A binder for this site on a YjbQ family protein from Thermoprotei has to fit a surface made largely of loops, where aromatic rings and prolines lie among exposed backbone groups. The chemical problem is to cover the greasy parts without leaving the polar ones short of hydrogen-bond partners.

Target sequence: MRILKQEDFFIVTHGPTKLFDITERVAEIAKDIDIGLVNVFSKGSTGGLVVLPRDSNTIENYEKDLWKLIPIYGWRHPGNAYAHLRSSLIGTSINVIVEKGKLLLPPRNGIFFLENQFTNARRRHILVTIIVE

Starting design, an 84-residue minibinder: GKTPAQLRDEIEFLKERIKQFKRYLAEQKAEKRRLKRALRNGTSSMSPAELRQAIRDAKANIREAKSAIRYFKRKKRGAERALQ

In silico complex, binder last:
């Protein structure tokens, strides 16, 4: 196995608990790959990566449900523990197969960056690595 | 537009967000007091420089929590007006 391509990009986010669709940015990087493993990595410990259906109702419900699952308060970790815990449990990296230039995602799904930190504007660094035989 | 039921649900969820950040704010204020006491008394394994940085971080978190509470209160008032 070898790294065929590695590219990065930035997005500007706000939060907490907001999803940002990065599917097209990842797909553009992978469009000329016949078959490979696409790793998507968010460089940071207060954001996460997740595959979800792209419809607005699912996105809004996911955002609301996270507040119930991992509340903002009550953690032993000092500082902004809620953001780190949410990010670590969700994960900061995902793998998706590319085949004939298409990401093999479930129908009507996308790749999302989850902003777990309270912020008005945050610059987030996403790294895409494509590995082939 | 949102239905009255959607607006009522949004208002309830905004109340919960405010409540969570108020509890978080109280925790950060308590942590700041603990750190300041440790710095005065020399009772921590952290260096004075580390304690001062932790106090600055706690102050920043307090400011952010207050901003979050104001933001969610403003959104809640907007939803309440739309419900009328």
């Amino acid at each position: 196995m070898r790294i065929l391509k590695q590219e990065d990009f930035f997005i500007v986010t706000h939060g907490p608990t907001k999803l940002f669709d990065i599917t097209e940015r990842v797909a553009e990087i992978a469009k000329d790959i016949d078959i490979g493993l696409v790793n998507v990595f968010s460089k940071g410990s207060t954001g996460g990566l997740v595959v979800l259906p792209r419809d607005s109702n699912t996105i809004e419900n996911y955002e609301k449900d996270l507040w119930k699952l991992i509340p903002i308060y009550g953690w032993r970790h000092p500082g902004n523990a809620y953001a780190h815990l949410r990010s670590s449990l969700i994960g900061t990296s995902i793998n998706v197969i590319v085949e004939k230039g298409k990401l093999l995602l479930p129908p009507r799904n996308g790749i999302f960056f989850l902003e777990n930190q309270f912020t008005n504007a945050r610059r987030r660094h996403i790294l895409v690595t494509i590995i082939v035989e | 537009g949102k239905t009255p039921a959607q607006l009522r649900d949004e208002i309830e969820f905004l109340k919960e967000r405010i409540k969570q950040f108020k509890r978080y704010l109280a925790e950060q204020k308590a942590e700041k007091r603990r750190l300041k006491r440790a710095l005065r008394n020399g009772t921590s394994s952290m260096s004075p420089a580390e304690l001062r940085q932790a106090i600055r971080d706690a102050k920043a978190n307090i400011r952010e929590a207050k901003s979050a509470i104001r933001y969610f209160k403003r959104k809640k008032r907007g939803a309440e007006r739309a419900l009328q």

All structures and binding outcomes here are computer predictions, not measurements. Each step mutates the template, meaning the best design so far, and is compared with it.

## Step 1: positions 17 and 71

The binder receives leucine in place of Arg17, which lies against the target's Trp67 from helix 1, and asparagine in place of Tyr71, a helix 2 residue with no lasting target contact. The predicted outcome is improved binding, and both mutations enter the template.

Leu17 still meets Trp67, Asn71 finds no steady partner, and the binder's Phe72 leaves Trp67. An uncharged side chain may suit the indole ring, but neither mutation can be credited alone.

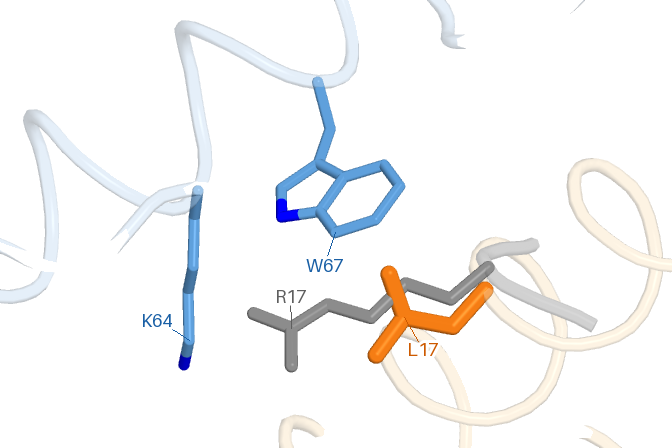
Leucine in place of Arg17 near Lys64 and Trp67, with the old side chain gray, the new one orange and target residues blue. Each close-up shows one of several predicted models, with close polar atoms joined by dashes; the discussion ignores those that don't recur across predictions.

## Step 2: positions 17 and 61

Next come proline in place of Leu17, the neighbor of the target's Trp67, and tyrosine in place of Asn61, which grazes the target's Gly79 from helix 2. For predicted binding, the pair is beneficial, and it is kept.

Pro17 stays on Trp67, while Tyr61 covers Gly79 and Asn80. The binder's Tyr24, Ser67 and Asn71 also gain contacts with the target's Gly79, Phe118 and Asn120, respectively, the last a hydrogen bond. The ring's reach is a plausible cause, though proline, which usually strains a helix, could also shift the fit.

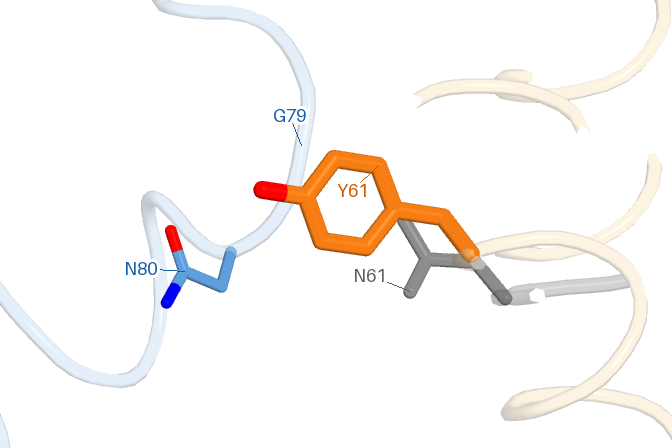
Tyrosine in place of Asn61, with the target's Gly79 and Asn80.

## Step 3: position 16

The binder's Glu16 only brushes the target's Trp67. Taken on its own, phenylalanine in place of Glu16 appears to disfavor binding in the model, and it is dropped.

The new ring rests on the target's Trp67 and Lys68, so added contact does not explain the result. Losing a negative charge near that lysine may matter.

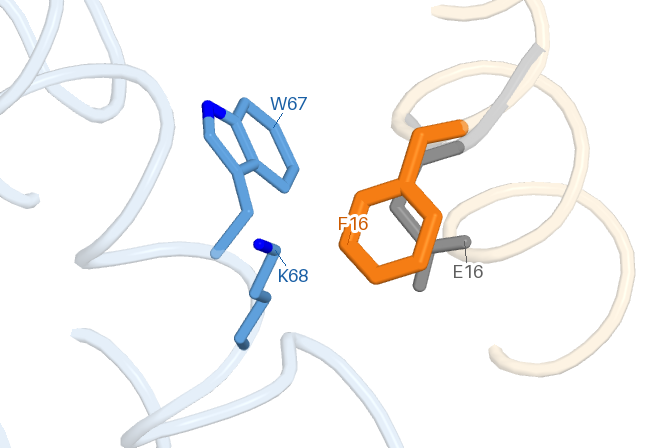
Phenylalanine in place of Glu16, with the target's Trp67 and Lys68.

## Step 4: position 24

The binder's Tyr24 touches the target's Ile72, Gly79 and Tyr82 and hydrogen-bonds to the Gly79 backbone. With leucine in place of Tyr24, the binder is predicted to bind better, and this becomes the template.

Leu24 sits against Pro78 and Tyr82. The binder's Gln28 now reaches Pro78, and its Tyr61 hydrogen-bonds to Asn80. A more compact hydrophobic group probably lets these neighbors settle against the loop.

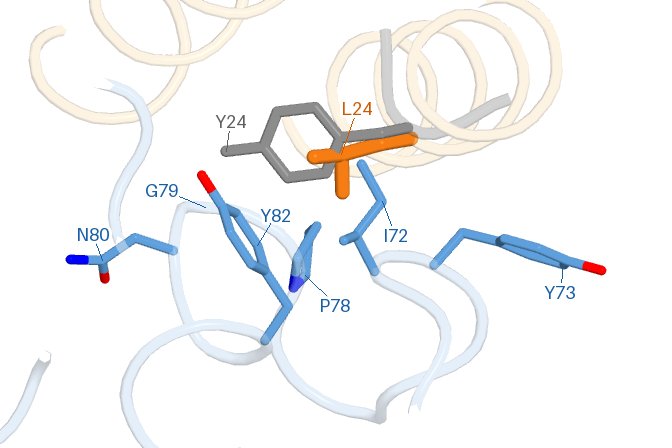
Leucine in place of Tyr24, among the target's Ile72, Tyr73, Pro78, Gly79 and Tyr82.

## Step 5: position 23

The binder's Arg23 lies along the target's Tyr73 and hydrogen-bonds to it. Versus the template, the variant with lysine in place of Arg23 is expected to bind about equally well, so arginine stays.

Lysine makes both interactions, suggesting that either long, positively charged side chain serves.

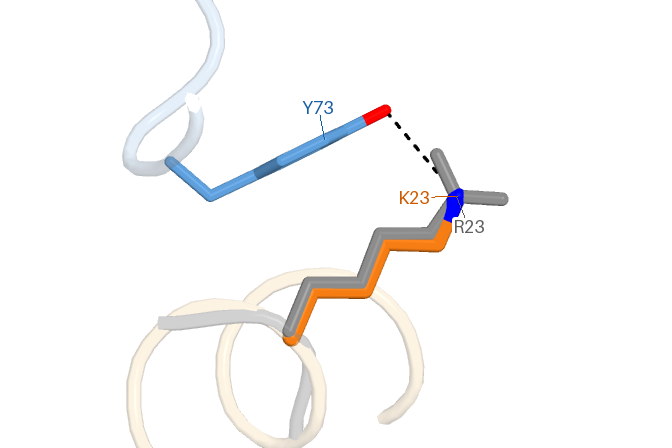
Lysine in place of Arg23, beside the target's Tyr73.

## Step 6: position 31

This mutation puts alanine in place of Glu31, a helix 1 residue resting on the target's Pro78. The variant roughly matches the template in predicted binding and is not adopted.

Ala31 hardly reaches Pro78, while the binder's Gln28 gains contact with Gly79. The glutamate's contact seems dispensable.

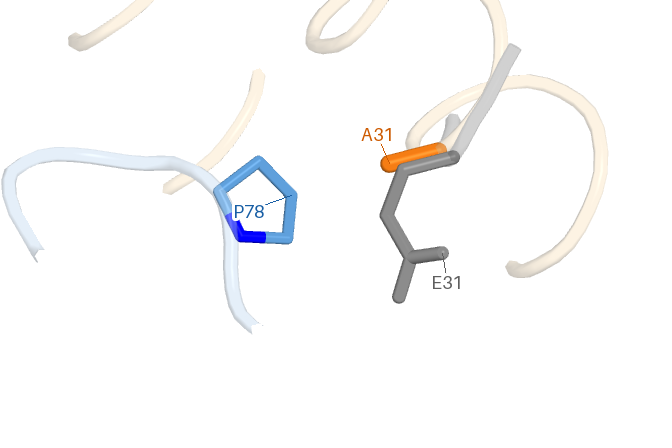
Alanine in place of Glu31, beside the target's Pro78.

## Step 7: positions 13 and 24

The binder takes tryptophan in place of Phe13, which covers the target's Lys64 and Trp67, and alanine in place of Leu24, which meets the target's Pro78 and Tyr82. The computed outcome is a decline in binding, and neither is kept.

Trp13 retains both partners, but Ala24 merely skims Ile72 and Tyr73. Lost packing at 24 is the likelier cause, although this pair cannot clear the tryptophan.

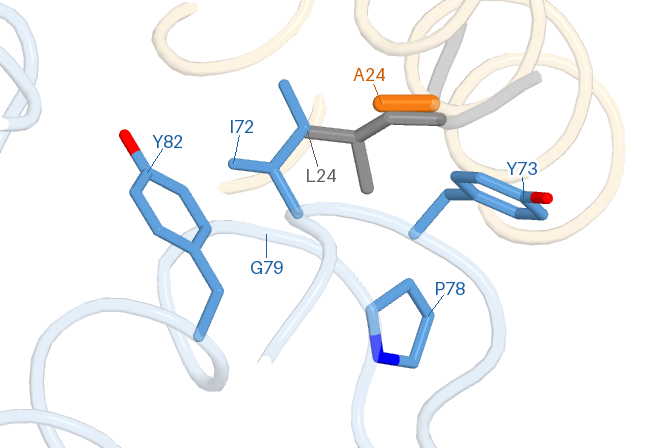
Alanine in place of Leu24, among the target's Ile72, Tyr73, Pro78, Gly79 and Tyr82.

## Step 8: position 20

The binder's Gln20 nestles among the target's Trp67, Pro71, Ile72 and Tyr73, hydrogen-bonding to the backbone of Trp67 and Ile72. For predicted binding, lysine in place of Gln20 is very harmful, and it is rejected.

The model cannot place this variant reliably. A glutamine amide both donates and accepts hydrogen bonds, whereas lysine only donates and would probably bury a charge here.

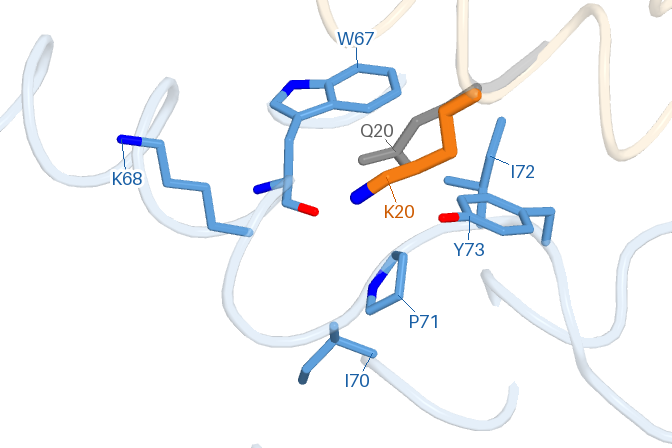
Lysine in place of Gln20, overlaid on the template's pose near the target's Trp67, Pro71, Ile72 and Tyr73.

## Step 9: position 68

The binder's Ala68, in helix 2, touches the target's Phe118. By itself, glycine in place of Ala68 appears to favor binding in the model, and it joins the template.

Gly68 has little contact with Phe118, but the binder's Phe21 now reaches that ring, and its Gln28 lies against Gly79. Contacts from the binder's Leu24 to Pro78 and from its Phe72 to the target's Pro16 are lost. Removing the methyl group may make room for the two phenyl rings to meet.

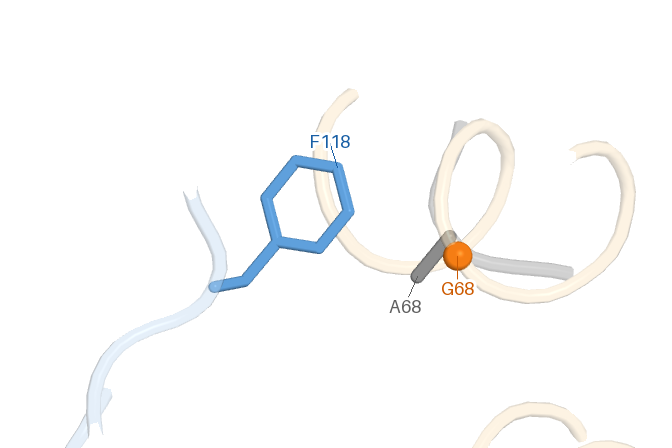
Glycine in place of Ala68, beside the target's Phe118.

## Step 10: position 24

In this template, the binder's Leu24 contacts the target's Ile72, Tyr73 and Tyr82. With alanine in place of Leu24 as the only mutation, predicted binding is worse, and leucine remains.

Ala24 scarcely reaches Ile72 and Tyr73, and the binder's Gln28 loses its packing and backbone hydrogen bond at Gly79. A methyl group seems too small for this patch, which could also account for step 7.

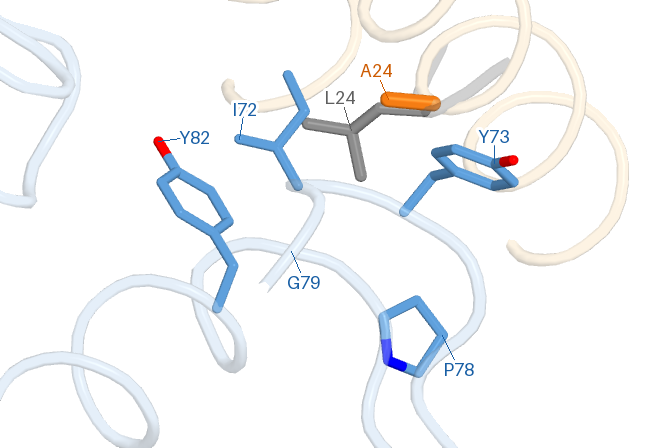
Alanine in place of Leu24, with the target's Ile72, Tyr73, Pro78, Gly79 and Tyr82.

## Step 11: positions 13 and 72

This step puts leucine in place of Phe13 and tyrosine in place of Phe72. Both original rings touch the target's Trp67, and Phe13 also meets its Lys64. Versus the template, the variant is expected to bind worse, and it is set aside.

Tyr72 keeps Trp67 and hydrogen-bonds to the backbone of the target's Pro16, but Leu13 touches only Lys64. The binder's Asp9 loses its salt bridge to Lys64, and its Gln28 no longer lies against Gly79. These losses may outweigh the new bond, though the mutations are not separated.

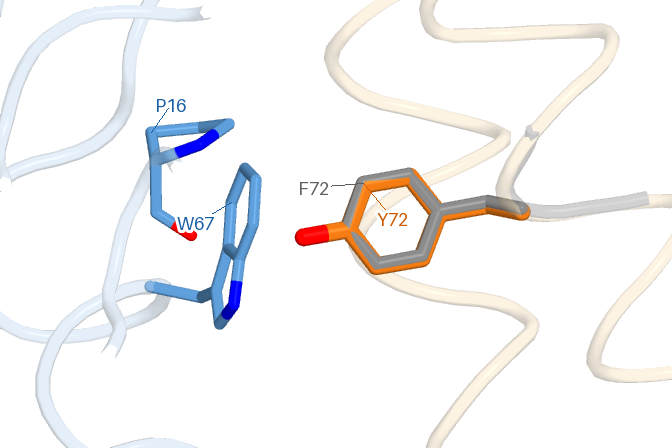
Tyrosine in place of Phe72, with the target's Pro16 and Trp67.

## Step 12: positions 24 and 28

The mutations are arginine in place of Leu24, which sits on the target's Ile72, Tyr73 and Tyr82, and serine in place of Gln28, which touches the target's Pro78 and Gly79 and bonds to the Gly79 backbone. The pair falls far below the template in predicted binding and is discarded.

Arg24 keeps only Tyr73, Ser28 has no stable partner, and the binder's Glu31 and Tyr61 leave Pro78 and Asn80. A charge on the hydrophobic patch and a side chain too short for the loop could both contribute.

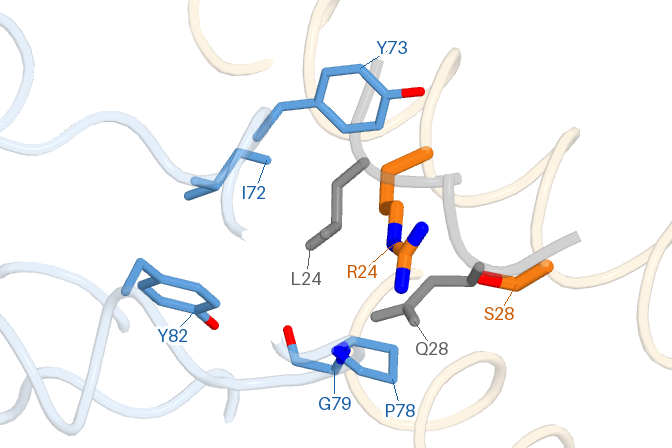
Arginine in place of Leu24 and serine in place of Gln28, near the target's Ile72, Tyr73, Pro78, Gly79 and Tyr82.

## Step 13: position 21

The binder gets lysine in place of Phe21, whose ring lies among the target's Pro16, Trp67, Ile72 and Phe118. The predicted outcome is a steep decline in binding, so phenylalanine stays.

No dependable binding arrangement emerges. These nonpolar neighbors presumably cannot compensate for a buried charge or the missing ring.

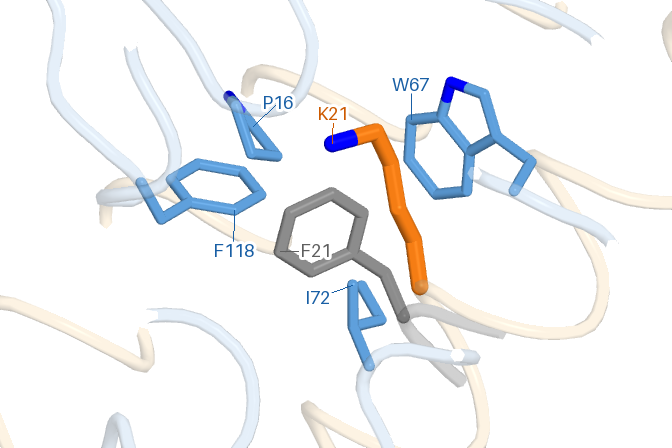
Lysine in place of Phe21, with the target's Pro16, Trp67, Ile72 and Phe118.

## Step 14: position 24

Here the binder has valine in place of Leu24, the residue spanning the target's Ile72, Tyr73 and Tyr82. For computed binding, the mutation is strongly harmful, and it is not kept.

Val24 holds Ile72 and Tyr73 but misses Tyr82. The binder's Gln28 loses Pro78 and Gly79, although its Glu64 gains a hydrogen bond to the target's Gln117. Size alone would not explain a larger drop than with alanine; valine's branching near the backbone may fit the helix poorly.

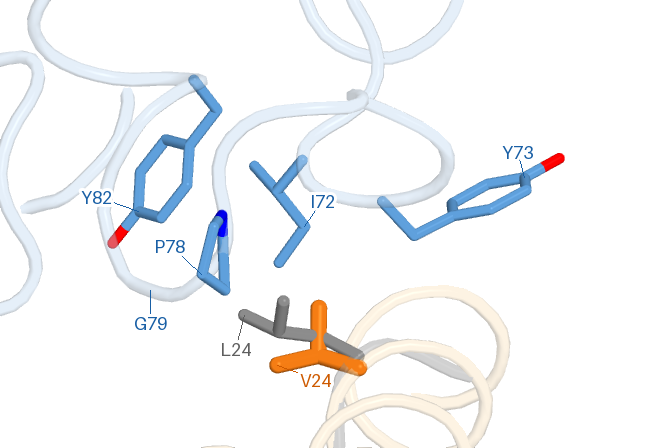
Valine in place of Leu24, among the target's Ile72, Tyr73, Pro78, Gly79 and Tyr82.

## Step 15: positions 13 and 61

This step combines alanine in place of Phe13, the partner of the target's Lys64 and Trp67, with lysine in place of Tyr61, which covers the target's Gly79 and Asn80 and hydrogen-bonds to Asn80. Together they appear to disfavor binding heavily in the model, and both are dropped.

The binder docks differently, with Ala13 just brushing the target's Pro16 and Lys18, and Lys61 lacking a steady contact. Removing rings from both ends of the interface probably unseats it.

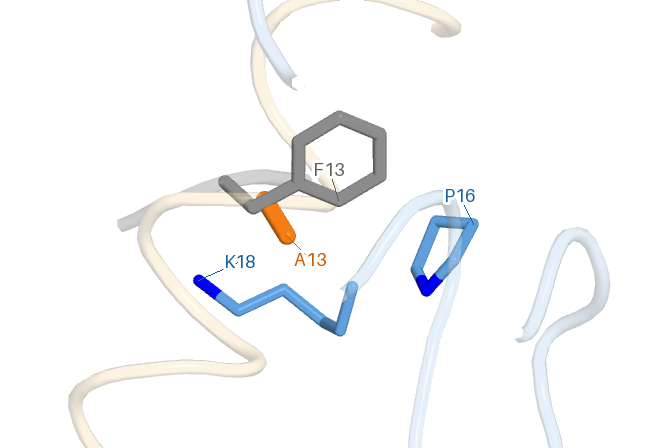
Alanine in place of Phe13 near the target's Pro16 and Lys18, with the template overlaid on the variant's pose.

## Step 16: position 13

The binder's Phe13 bridges the target's Lys64 and Trp67. With valine in place of Phe13, the binder is predicted to bind worse, and the template stands.

Like leucine, valine touches Lys64 but not Trp67. This single mutation suggests that reaching the indole is part of the ring's value.

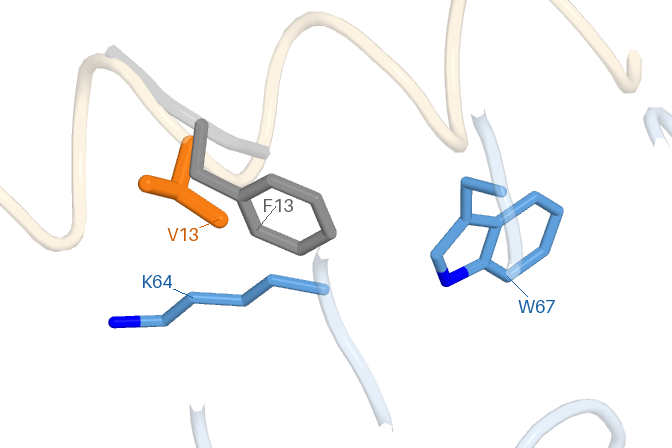
Valine in place of Phe13, with the target's Lys64 and Trp67.

## Step 17: positions 61 and 72

The binder receives glutamate in place of Tyr61, the contact for the target's Gly79 and Asn80, and tryptophan in place of Phe72, which touches the target's Trp67. Versus the template, the variant is expected to bind much worse, and it is rejected.

Glu61 keeps only Gly79, while Trp72 stays on Trp67. The binder also loses the Asp9 salt bridge to Lys64, the Arg23 hydrogen bond to Tyr73 and the Leu24 contact with Tyr82. Either the lost tyrosine or the bulkier tryptophan could be shifting the interface.

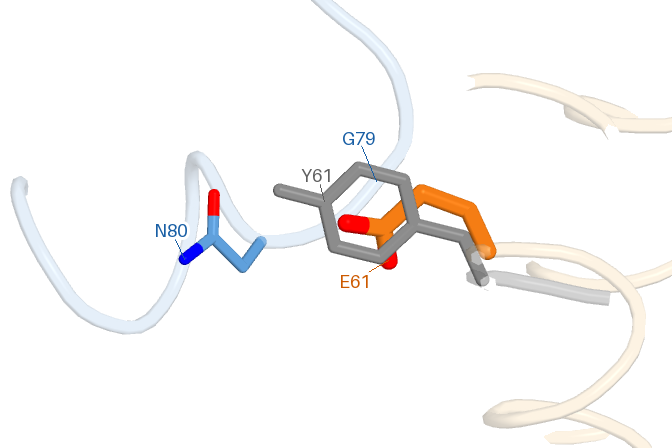
Glutamate in place of Tyr61, with the target's Gly79 and Asn80.

## What the predictions favor

The best design comes from step 9 and carries Pro17, Leu24, Tyr61, Gly68 and Asn71. Its interface is modelled with confidence, and it is predicted to bind far better than the starting design.

Final sequence: GKTPAQLRDEIEFLKEPIKQFKRLLAEQKAEKRRLKRALRNGTSSMSPAELRQAIRDAKAYIREAKSGIRNFKRKKRGAERALQ

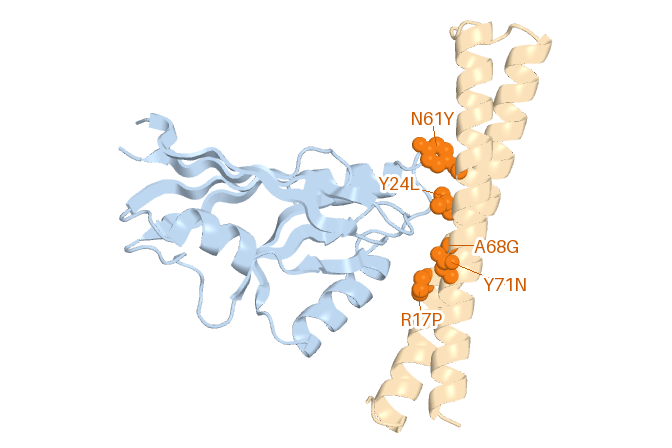
The final complex, with the target pale blue, the binder pale orange and side chains that differ from the start as orange spheres.

The predictions favor an interface carried mainly by helix 1. The binder's Gln20 offers a neutral amide to the target's backbone, its Phe21 fills a nonpolar cluster, and its Phe13 spans the target's Lys64 and Trp67. At binder position 24, leucine does better than tyrosine, alanine or valine, apparently while supporting Gln28 against the target's Gly79 loop. Position 23 accepts arginine or lysine, and 31 tolerates alanine.

On helix 2, the predictions favor glycine over alanine at 68, beside the target's Phe118. Tyrosine at 61 also looks useful, though it is only ever changed alongside another residue, as are positions 17, 28, 71 and 72. The mutations to avoid are lysine at 20 or 21, short side chains at 13 or 24, and phenylalanine at 16, where extra contact comes with weaker predicted binding.